Engineer: The target is a plasmid stabilization protein from an unclassified Sulfuricurvum: MNFSVFWTDAAQNDLSTLVEHIYQESPQNARTIFHTIRERSESLNRFPERGRVVPELSDIGLFTYRELIIERWRLIYKIDAHRVFVTALFDSRQNMEDILFQRLIRR

The starting binder is a nanobody: QVQLVESGGGLVQAGGSLRLSCAASGFIIAVRSMGWYRQAPGKEREFVAAINAFDDTTYYADSVKGRFTISRDNAKNTVYLQMNSLKPEDTAVYYCAVLPVIPSRSPGRPLYWGQGTQVTVSS

Folding the sequences together gives this model.
Amino acid sequence: MNFSVFWTDAAQNDLSTLVEHIYQESPQNARTIFHTIRERSESLNRFPERGRVVPELSDIGLFTYRELIIERWRLIYKIDAHRVFVTALFDSRQNMEDILFQRLIRR
Amino acid sequence: QVQLVESGGGLVQAGGSLRLSCAASGFIIAVRSMGWYRQAPGKEREFVAAINAFDDTTYYADSVKGRFTISRDNAKNTVYLQMNSLKPEDTAVYYCAVLPVIPSRSPGRPLYWGQGTQVTVSS
């Protein structure tokens, strides 16, 4: 079964910010990470349930978000029918609750 | 804060050439997909050209293929549109834009717009 994979504007911005930071130190590493993240997100077109439910969110009763771990980054997504929405991309060392609270409140 | 400033517009005779520039500040264009759009009086803004993040793959509207070239200079953080063989139909305000990087099968809606620069092609 194939899913369509989409990125929200917020997730687009997360990726651009992440890659820009890396680019300032290593343009070649930024290119490599960009392609890795794109390929891993595209792979969610098959078996997207393989990503674990985000523990920090499940701890507060939110079970709809799953993640892939890509090196030190967390790709956050949810599944709706036959569609996958990539909603966020974070460094694993960031406080996810603070970042996601900002997005949940700012609707 | 993201800023895009277009320049290089002006009045030119049909058959002539112009080179538009788009200076970016507040972000690094090398890691962004960038594009040019135009709006003629009384018409909707339309896609002209785009250049992808990192791999520099380019895309063009059919009406400008072979005549216009998009490029960028990452060191100057500047995008260019070289316009050759200009026609009166090319008369418009030209806008630089930042485009989504994922996925890019065709130009998506821009995330940010510049202020625009007027191009007038006289017959």
């Amino acid at each position: 079964m194939n899913f369509s994979v989409f990125w929200t504007d917020a997730a687009q911005n997360d990726l651009s910010t992440l890659v820009e930071h890396i680019y300032q130190e290593s343009p070649q590493n930024a290119r490599t990470i960009f392609h890795t993240i794109r390929e891993r997100s595209e792979s969610l077109n098959r078996f997207p349930e393989r990503g674990r439910v985000v523990p920090e969110l499940s701890d507060i009763g939110l079970f709809t978000y799953r993640e892939l771990i890509i090196e030190r980054w967390r790709l956050i997504y949810k599944i709706d029918a036959h569609r996958v929405f990539v909603t966020a991309l974070f460094d694993s060392r960031q406080n996810m609750e603070d970042i996601l609270f900002q997005r949940l409140i700012r609707r | 804060q993201v800023q895009l400033v277009e320049s290089g517009g002006g009045l030119v005779q049909a058959g002539g050439s112009l080179r538009l520039s788009c200076a970016a500040s507040g972000f690094i264009i090398a890691v962004r997909s960038m594009g040019w759009y135009r709006q003629a009086p009384g018409k909707e803004r339309e896609f002209v050209a785009a250049i992808n993040a990192f791999d520099d793959t380019t895309y063009y509207a059919d009406s400008v293929k072979g005549r216009f070239t998009i490029s960028r200079d990452n060191a100057k953080n500047t995008v260019y549109l070289q316009m050759n063989s200009l026609k009166p139909e090319d008369t418009a305000v030209y806008y630089c834009a930042v485009l989504p990087v994922i996925p890019s099968r065709s130009p998506g809606r821009p995330l940010y717009w510049g202020q625009g620069t007027q191009v007038t092609v006289s017959s």

Where do they meet?

Analyst: Mostly on the target's helices. The binder's CDR1 loop lies over target Val19, Glu20 and Tyr23, CDR2 reaches Arg31 and Phe34, and CDR3 covers Asp9, Gln12, Leu15 and the strand residue Trp7. Numbering is sequential along each chain, not an antibody scheme. Every structure and outcome here is a computed view of the interface, not a laboratory measurement.

Engineer: Trial 1 is I28S/R32N/F54M/I102F. On the target, what do those positions touch, and what happens?

Analyst: Binder Ile28 meets target Glu20, Tyr23 and Gln24; Arg32 meets Ser16; Phe54 meets Val19, Ala30, Arg31 and Phe34; and Ile102 meets Trp7, Gln12, Leu15 and Arg38. The set is predicted to be advantageous and becomes the running best. Ser28 keeps only target Glu20, Asn32 hydrogen-bonds to Ser16, Met54 adds Tyr23 but loses a backbone bond to Arg31, and Phe102 adds Phe34. The ring may fill that hydrophobic patch better, though no swap is isolated.

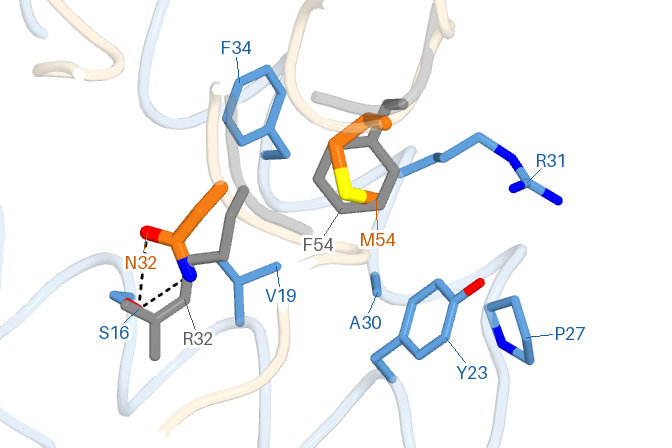
F54M and R32N near target Ser16, Tyr23 and Phe34, with old side chains gray, new ones orange and target residues blue. Dashes in these pictures mark polar contacts in a single prediction; the text follows the consensus of the predictions, so the two can differ.

Engineer: Trial 2 is V31I/P100L/S104A/Y112D. Binder Val31 rests on target Val19, Glu20 and Tyr23, Pro100 and Ser104 graze Gln12, and Tyr112 hydrogen-bonds to Asn13. How does it fare?

Analyst: It is predicted to be severely damaging. No reliable binding arrangement emerges, so contacts cannot identify the cause.

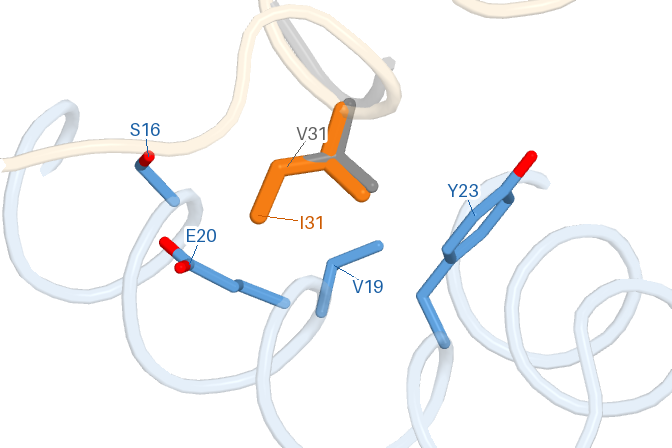
V31I laid onto the earlier pose, beside target Val19, Glu20 and Tyr23.

Engineer: Trial 3 is V101P/S104H/L111Q. Binder Val101 touches target Leu15 and Phe34 and makes a backbone hydrogen bond to Gln12, Ser104 skims the strand, and Leu111 lies against Asp9 and Gln12. The result?

Analyst: The prediction is that it is damaging. Pro101 loses the Gln12 bond, His104 finds no lasting partner, and Gln111 trades its packing for a bond to target Asn13. The backbone bond to target Trp7 passes from binder Pro103 to Arg105. Proline's lack of an amide hydrogen may contribute.

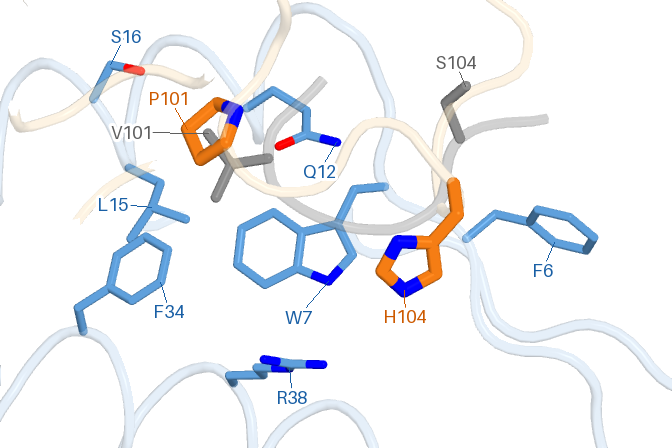
V101P and S104H with target Trp7, Gln12, Leu15 and Phe34.

Engineer: Trial 4 is V101L alone, replacing that same valine beside target Gln12, Leu15 and Phe34. What follows?

Analyst: This swap is predicted to be advantageous and joins the running best. Leu101 keeps those contacts, including the backbone bond, and adds target Ser16. Its longer reach probably helps in this setting.

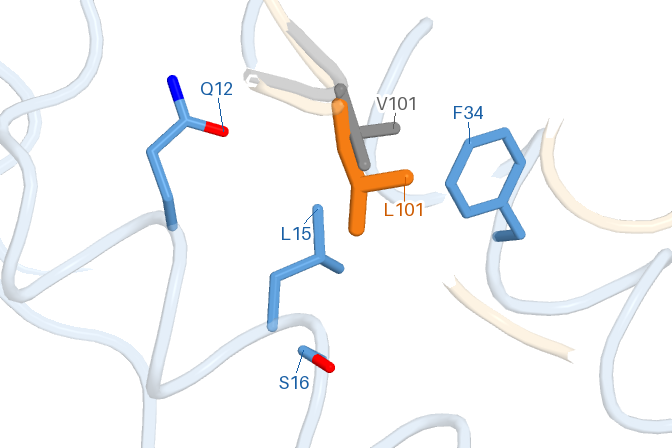
V101L among target Gln12, Leu15, Ser16 and Phe34.

Engineer: Trial 5 is S28E/L101I/R109G. Binder Ser28 touches target Glu20, Leu101 reaches Ser16, and Arg109 forms a salt bridge with Asp9. And the outcome?

Analyst: Strongly damaging, by prediction. Glu28 gains hydrogen bonds, including one to target Gln24, but Ile101 loses Ser16 and Gly109 has no stable contact. Binder Phe102 also loses a contact with target Ile37. Removing the charge pair is one plausible cost.

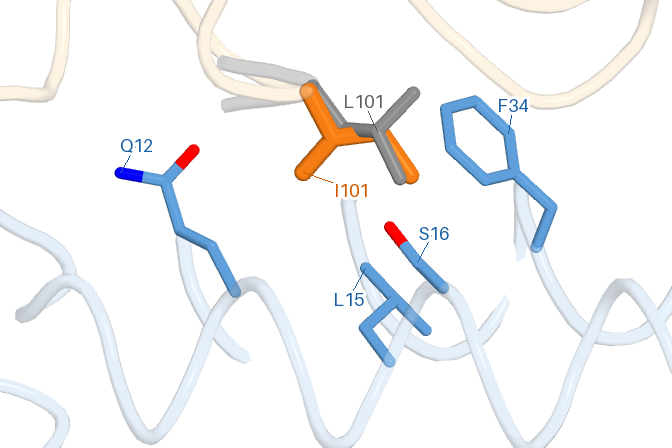
L101I beside target Gln12, Leu15, Ser16 and Phe34.

Engineer: Trial 6 is V31T/L101P/F102I. Binder Val31 contacts target Val19, Glu20 and Tyr23, Leu101 bonds to Gln12, and Phe102 nestles among Trp7, Leu15, Phe34, Ile37 and Arg38. What happens?

Analyst: Together they are predicted to be very damaging. Thr31 loses target Glu20, Pro101 the Gln12 bond, and Ile102 the Ile37 contact. Any of these could matter.

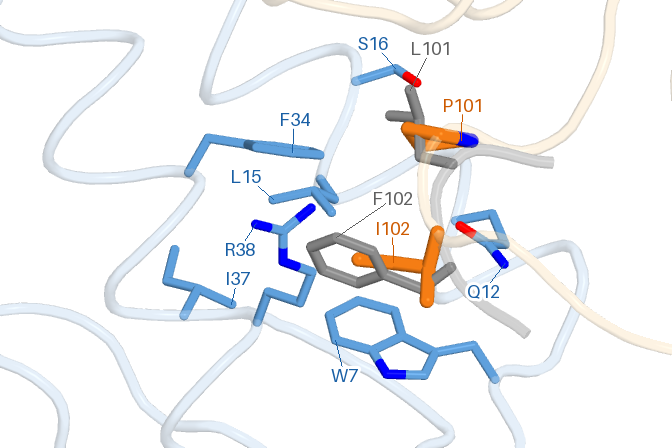
F102I and L101P with target Trp7, Gln12, Phe34 and Ile37.

Engineer: Trial 7 is F102I by itself, in that same pocket. How does it compare?

Analyst: It is predicted to be heavily damaging. Ile102 keeps the other pocket contacts but misses target Ile37, and binder Pro103 loses its backbone bond to target Trp7. The smaller, branched side chain probably underfills the pocket.

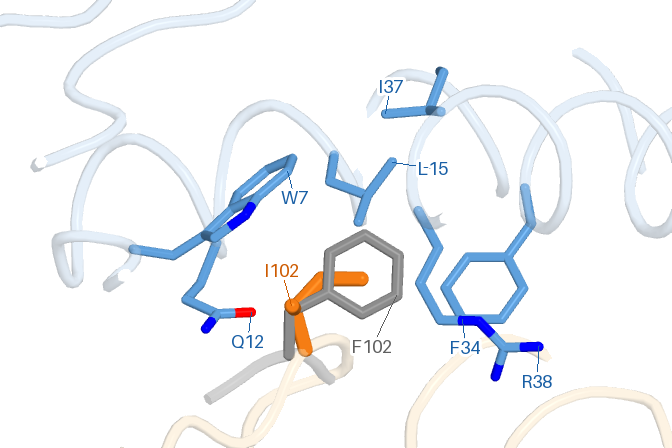
F102I amid target Trp7, Leu15, Phe34, Ile37 and Arg38.

Engineer: Trial 8 is L101T/S104L/L111G. Binder Leu101 lies against target Leu15, Ser16 and Phe34, Ser104 brushes the strand, and Leu111 covers Asp9 and Gln12. What comes of it?

Analyst: The combination is predicted to be severely damaging, and the binder cannot be placed with confidence. Losing both leucines may remove useful packing, but no contacts confirm that.

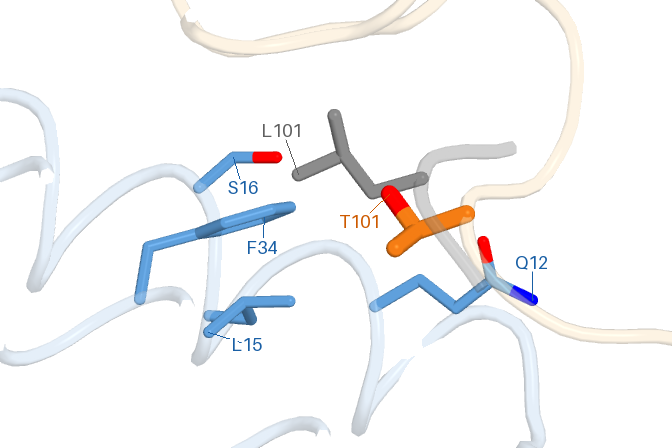
L101T with target Gln12, Leu15, Ser16 and Phe34.

Engineer: Trial 9 is A30Y/P100I/F102S. Binder Ala30 touches target Tyr23, Pro100 grazes Gln12, and Phe102 occupies its pocket. The effect?

Analyst: Highly damaging, according to the prediction, and the binder shifts position. Tyr30 bonds to target Arg31 and Ile100 leans on Gln12, but Ser102 only skims Gln12 and Phe34. The hydrogen bonds from binder Asn32 and Leu101 disappear. Removing the ring may deprive the loop of an anchor.

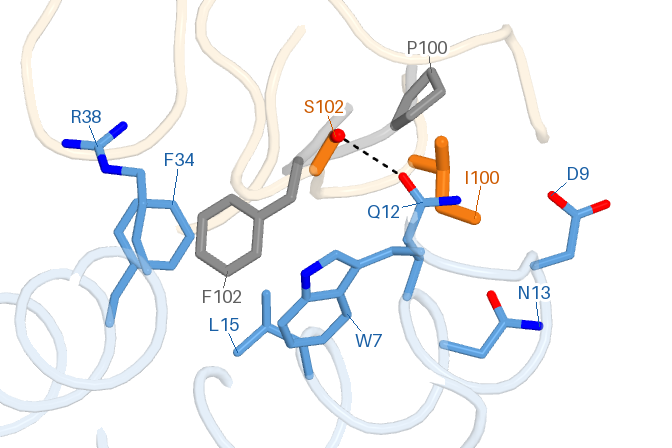
F102S and P100I near target Trp7, Gln12 and Phe34.

Engineer: Trial 10 is M54F/L101S/R105V. Binder Met54 touches target Val19, Tyr23, Ala30, Arg31 and Phe34. Leu101 meets target Leu15, Ser16 and Phe34, while Arg105 rests on target Phe85, near Arg83. How does this go?

Analyst: It is predicted to be advantageous, and all three swaps enter the running best. Phe54 keeps the packing and regains the backbone bond to target Arg31. Ser101 holds target Gln12 and Phe34 but gives up Leu15 and Ser16. Val105 contacts target Phe6, Thr8 and Phe85 and pairs backbones with Trp7. Valine suits strands and removes a repulsion between arginines, which may help, but the credit cannot be divided.

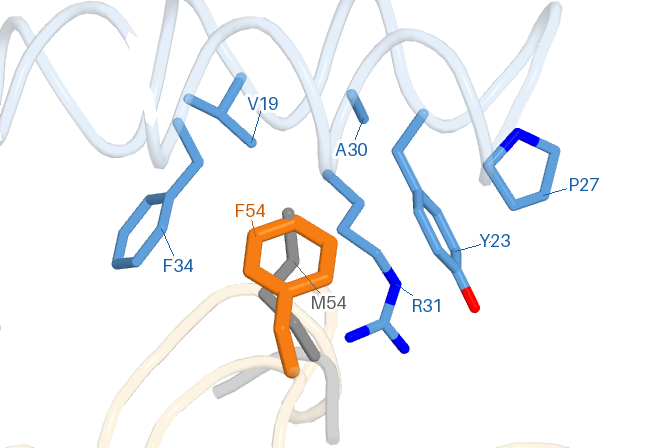
M54F against target Val19, Tyr23, Ala30, Arg31 and Phe34.

Engineer: Trial 11 is S28T/S104D/L111Q. Binder Ser28 hydrogen-bonds to target Glu20, Ser104 lightly touches Phe6, Trp7, Asp9 and Gln12, and Leu111 covers Asp9 and Gln12. What is the verdict?

Analyst: These are predicted to be strongly damaging. Thr28 adds target Tyr23, Asp104 has no settled partner, and Gln111 switches to Asn13. Binder Val105 loses target Trp7 and Thr8, so disturbed strand pairing is a possible cause.

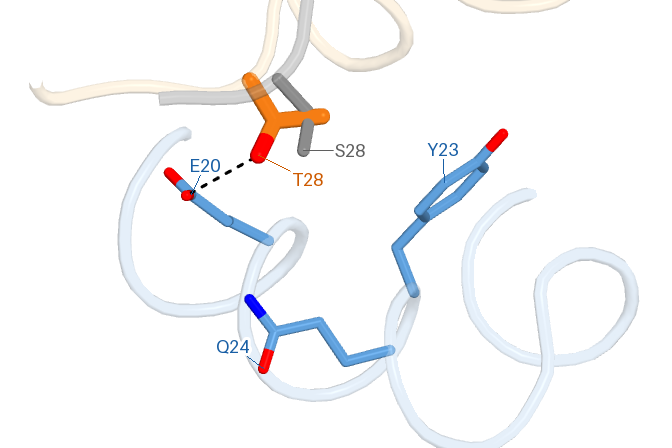
S28T beside target Glu20, Tyr23 and Gln24.

Engineer: Trial 12 is S104W alone, replacing the serine that skims target Phe6 and Trp7. Does it matter?

Analyst: The swap is predicted to be very damaging. Trp104 makes no persistent contact, and binder Pro103 and Val105 both lose their backbone bonds to target Trp7. Serine apparently supports the loop shape its neighbours need, despite touching little itself.

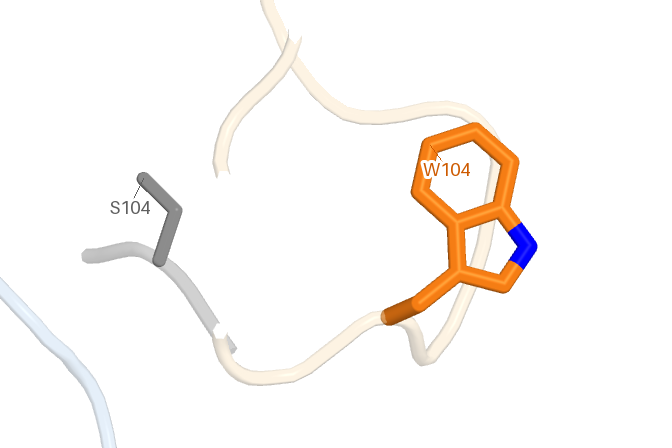
S104W with the old binder laid onto the new pose and no target residue near enough to draw.

Engineer: Trial 13 is F54Y/S104M/L111Y. Binder Phe54 sits in the patch around target Ala30 and Phe34, Ser104 by the strand, and Leu111 on Asp9 and Gln12. What results?

Analyst: A severely damaging change is predicted, with no dependable placement of the binder. Replacing Ser104 could again contribute, but there are no contacts to judge by.

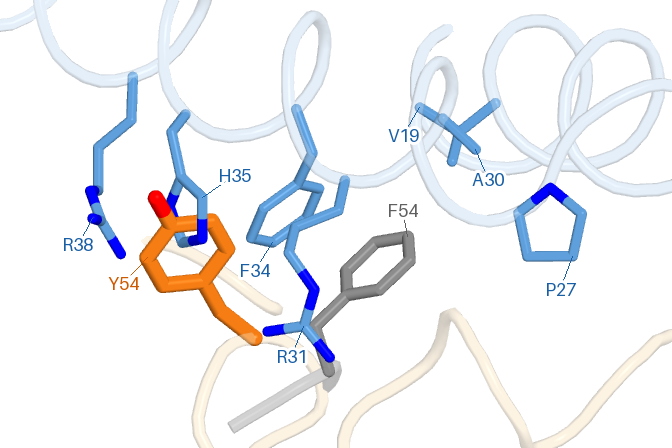
F54Y laid onto the earlier pose, near target Val19, Ala30, Arg31 and Phe34.

Engineer: Trial 14 is P103W, where the proline's backbone bonds to that of target Trp7. How does it do?

Analyst: It is predicted to be highly damaging. Trp103 finds no stable contact, and binder Val105 loses target Trp7, Thr8 and Phe85. Proline's rigidity probably holds this stretch against the strand.

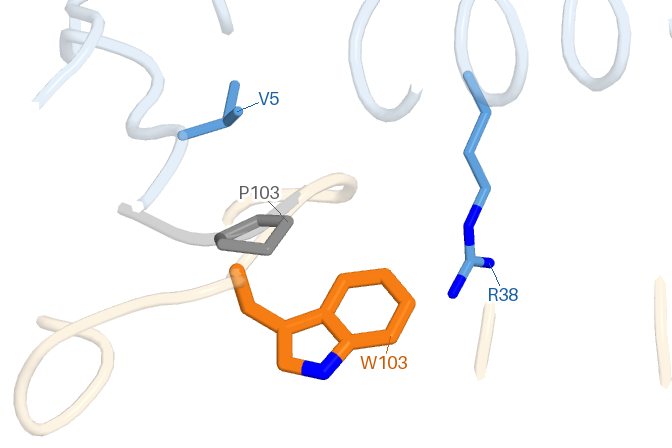
P103W with target Val5 and Arg38.

Engineer: Trial 15 applies F102I to the present running best, whose Phe102 still touches target Trp7, Leu15, Phe34, Ile37 and Arg38. What happens here?

Analyst: Again it is predicted to be heavily damaging. Ile102 misses target Phe34 and Ile37, and binder Ala53 also loses Phe34. The Pro103 bond survives this time, which points to poorer pocket filling as the common cause.

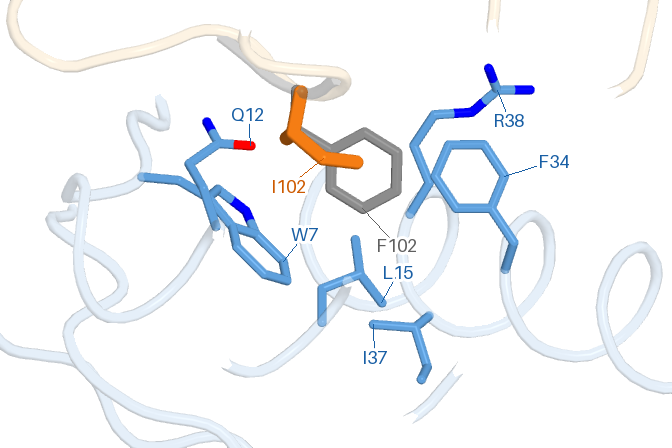
F102I beside target Trp7, Leu15, Phe34 and Ile37.

Engineer: Trial 16 is N32Y/F102K/P103M. Binder Asn32 bonds to target Ser16, Phe102 fills the pocket, and Pro103 pairs with Trp7. The outcome?

Analyst: The trio is predicted to be severely damaging and yields no trustworthy structure of the complex. Lysine would plausibly fit badly in a hydrophobic pocket beside target Arg38, though that inference rests on chemistry alone.

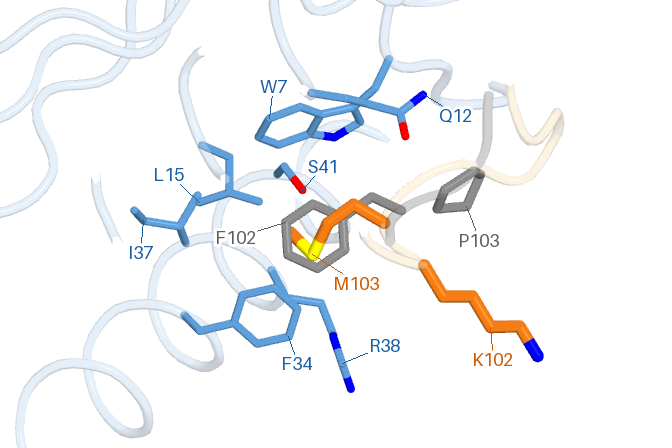
F102K and P103M with target Trp7, Phe34, Ile37 and Arg38.

Engineer: Trial 17 is A30G/S101P/F102I/V105R. Binder Ala30 touches target Tyr23, Ser101 bonds to Gln12, Phe102 reaches Ile37, and Val105 lies along Phe6 to Thr8. How does it fare?

Analyst: It is predicted to be strongly damaging. Gly30 and Arg105 have no lasting contacts, Pro101 loses the bond to target Gln12, and Ile102 misses Ile37. Binder Pro103 and Leu111 lose contacts too, so several costs probably add up.

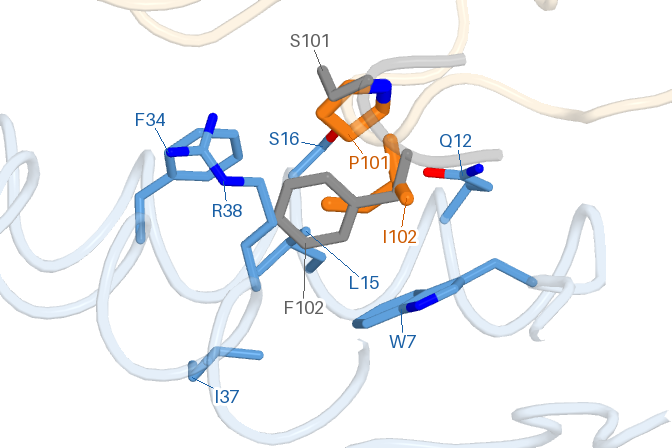
F102I and S101P near target Trp7, Gln12, Phe34 and Ile37.

Engineer: Which design is best overall?

Analyst: The one from trial 10, predicted to be far better than the start. It carries I28S/R32N/V101S/I102F/R105V, with Phe54 restored: QVQLVESGGGLVQAGGSLRLSCAASGFSIAVNSMGWYRQAPGKEREFVAAINAFDDTTYYADSVKGRFTISRDNAKNTVYLQMNSLKPEDTAVYYCAVLPSFPSVSPGRPLYWGQGTQVTVSS

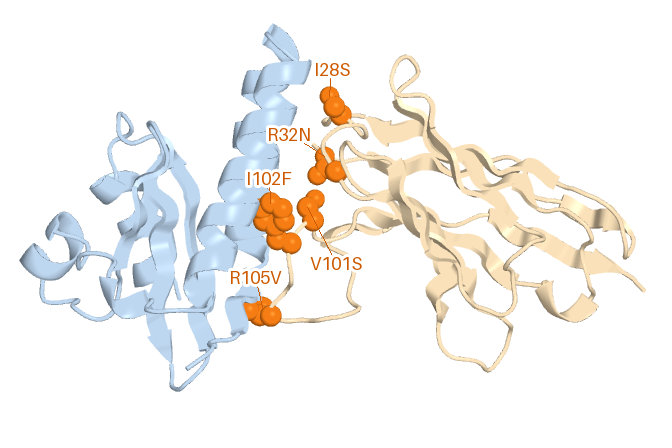
The whole final complex, with the target pale blue, the binder pale orange and side chains that differ from the start as orange spheres.

Engineer: So what does this target want from a binder?

Analyst: Most clearly, the predictions favor an aromatic Phe102 in the pocket formed by target Trp7, Leu15, Phe34, Ile37 and Arg38. They also favor rigid Pro103 and small Ser104, which appear to set up backbone pairing with target Trp7. Binder position 101 can carry leucine or serine, both keeping the backbone bond to target Gln12.

With less certainty, because the swaps come in groups, they favor uncharged Val105 along the strand, hydrophobic Phe54 between target Val19 and Phe34, and small polar residues at 28 and 32 facing target Glu20 and Ser16. Binder Arg109 and Leu111 look worth keeping against target Asp9. The predictions argue against shrinking residue 102, adding bulk at 103 or 104 and, more tentatively, placing proline at 101.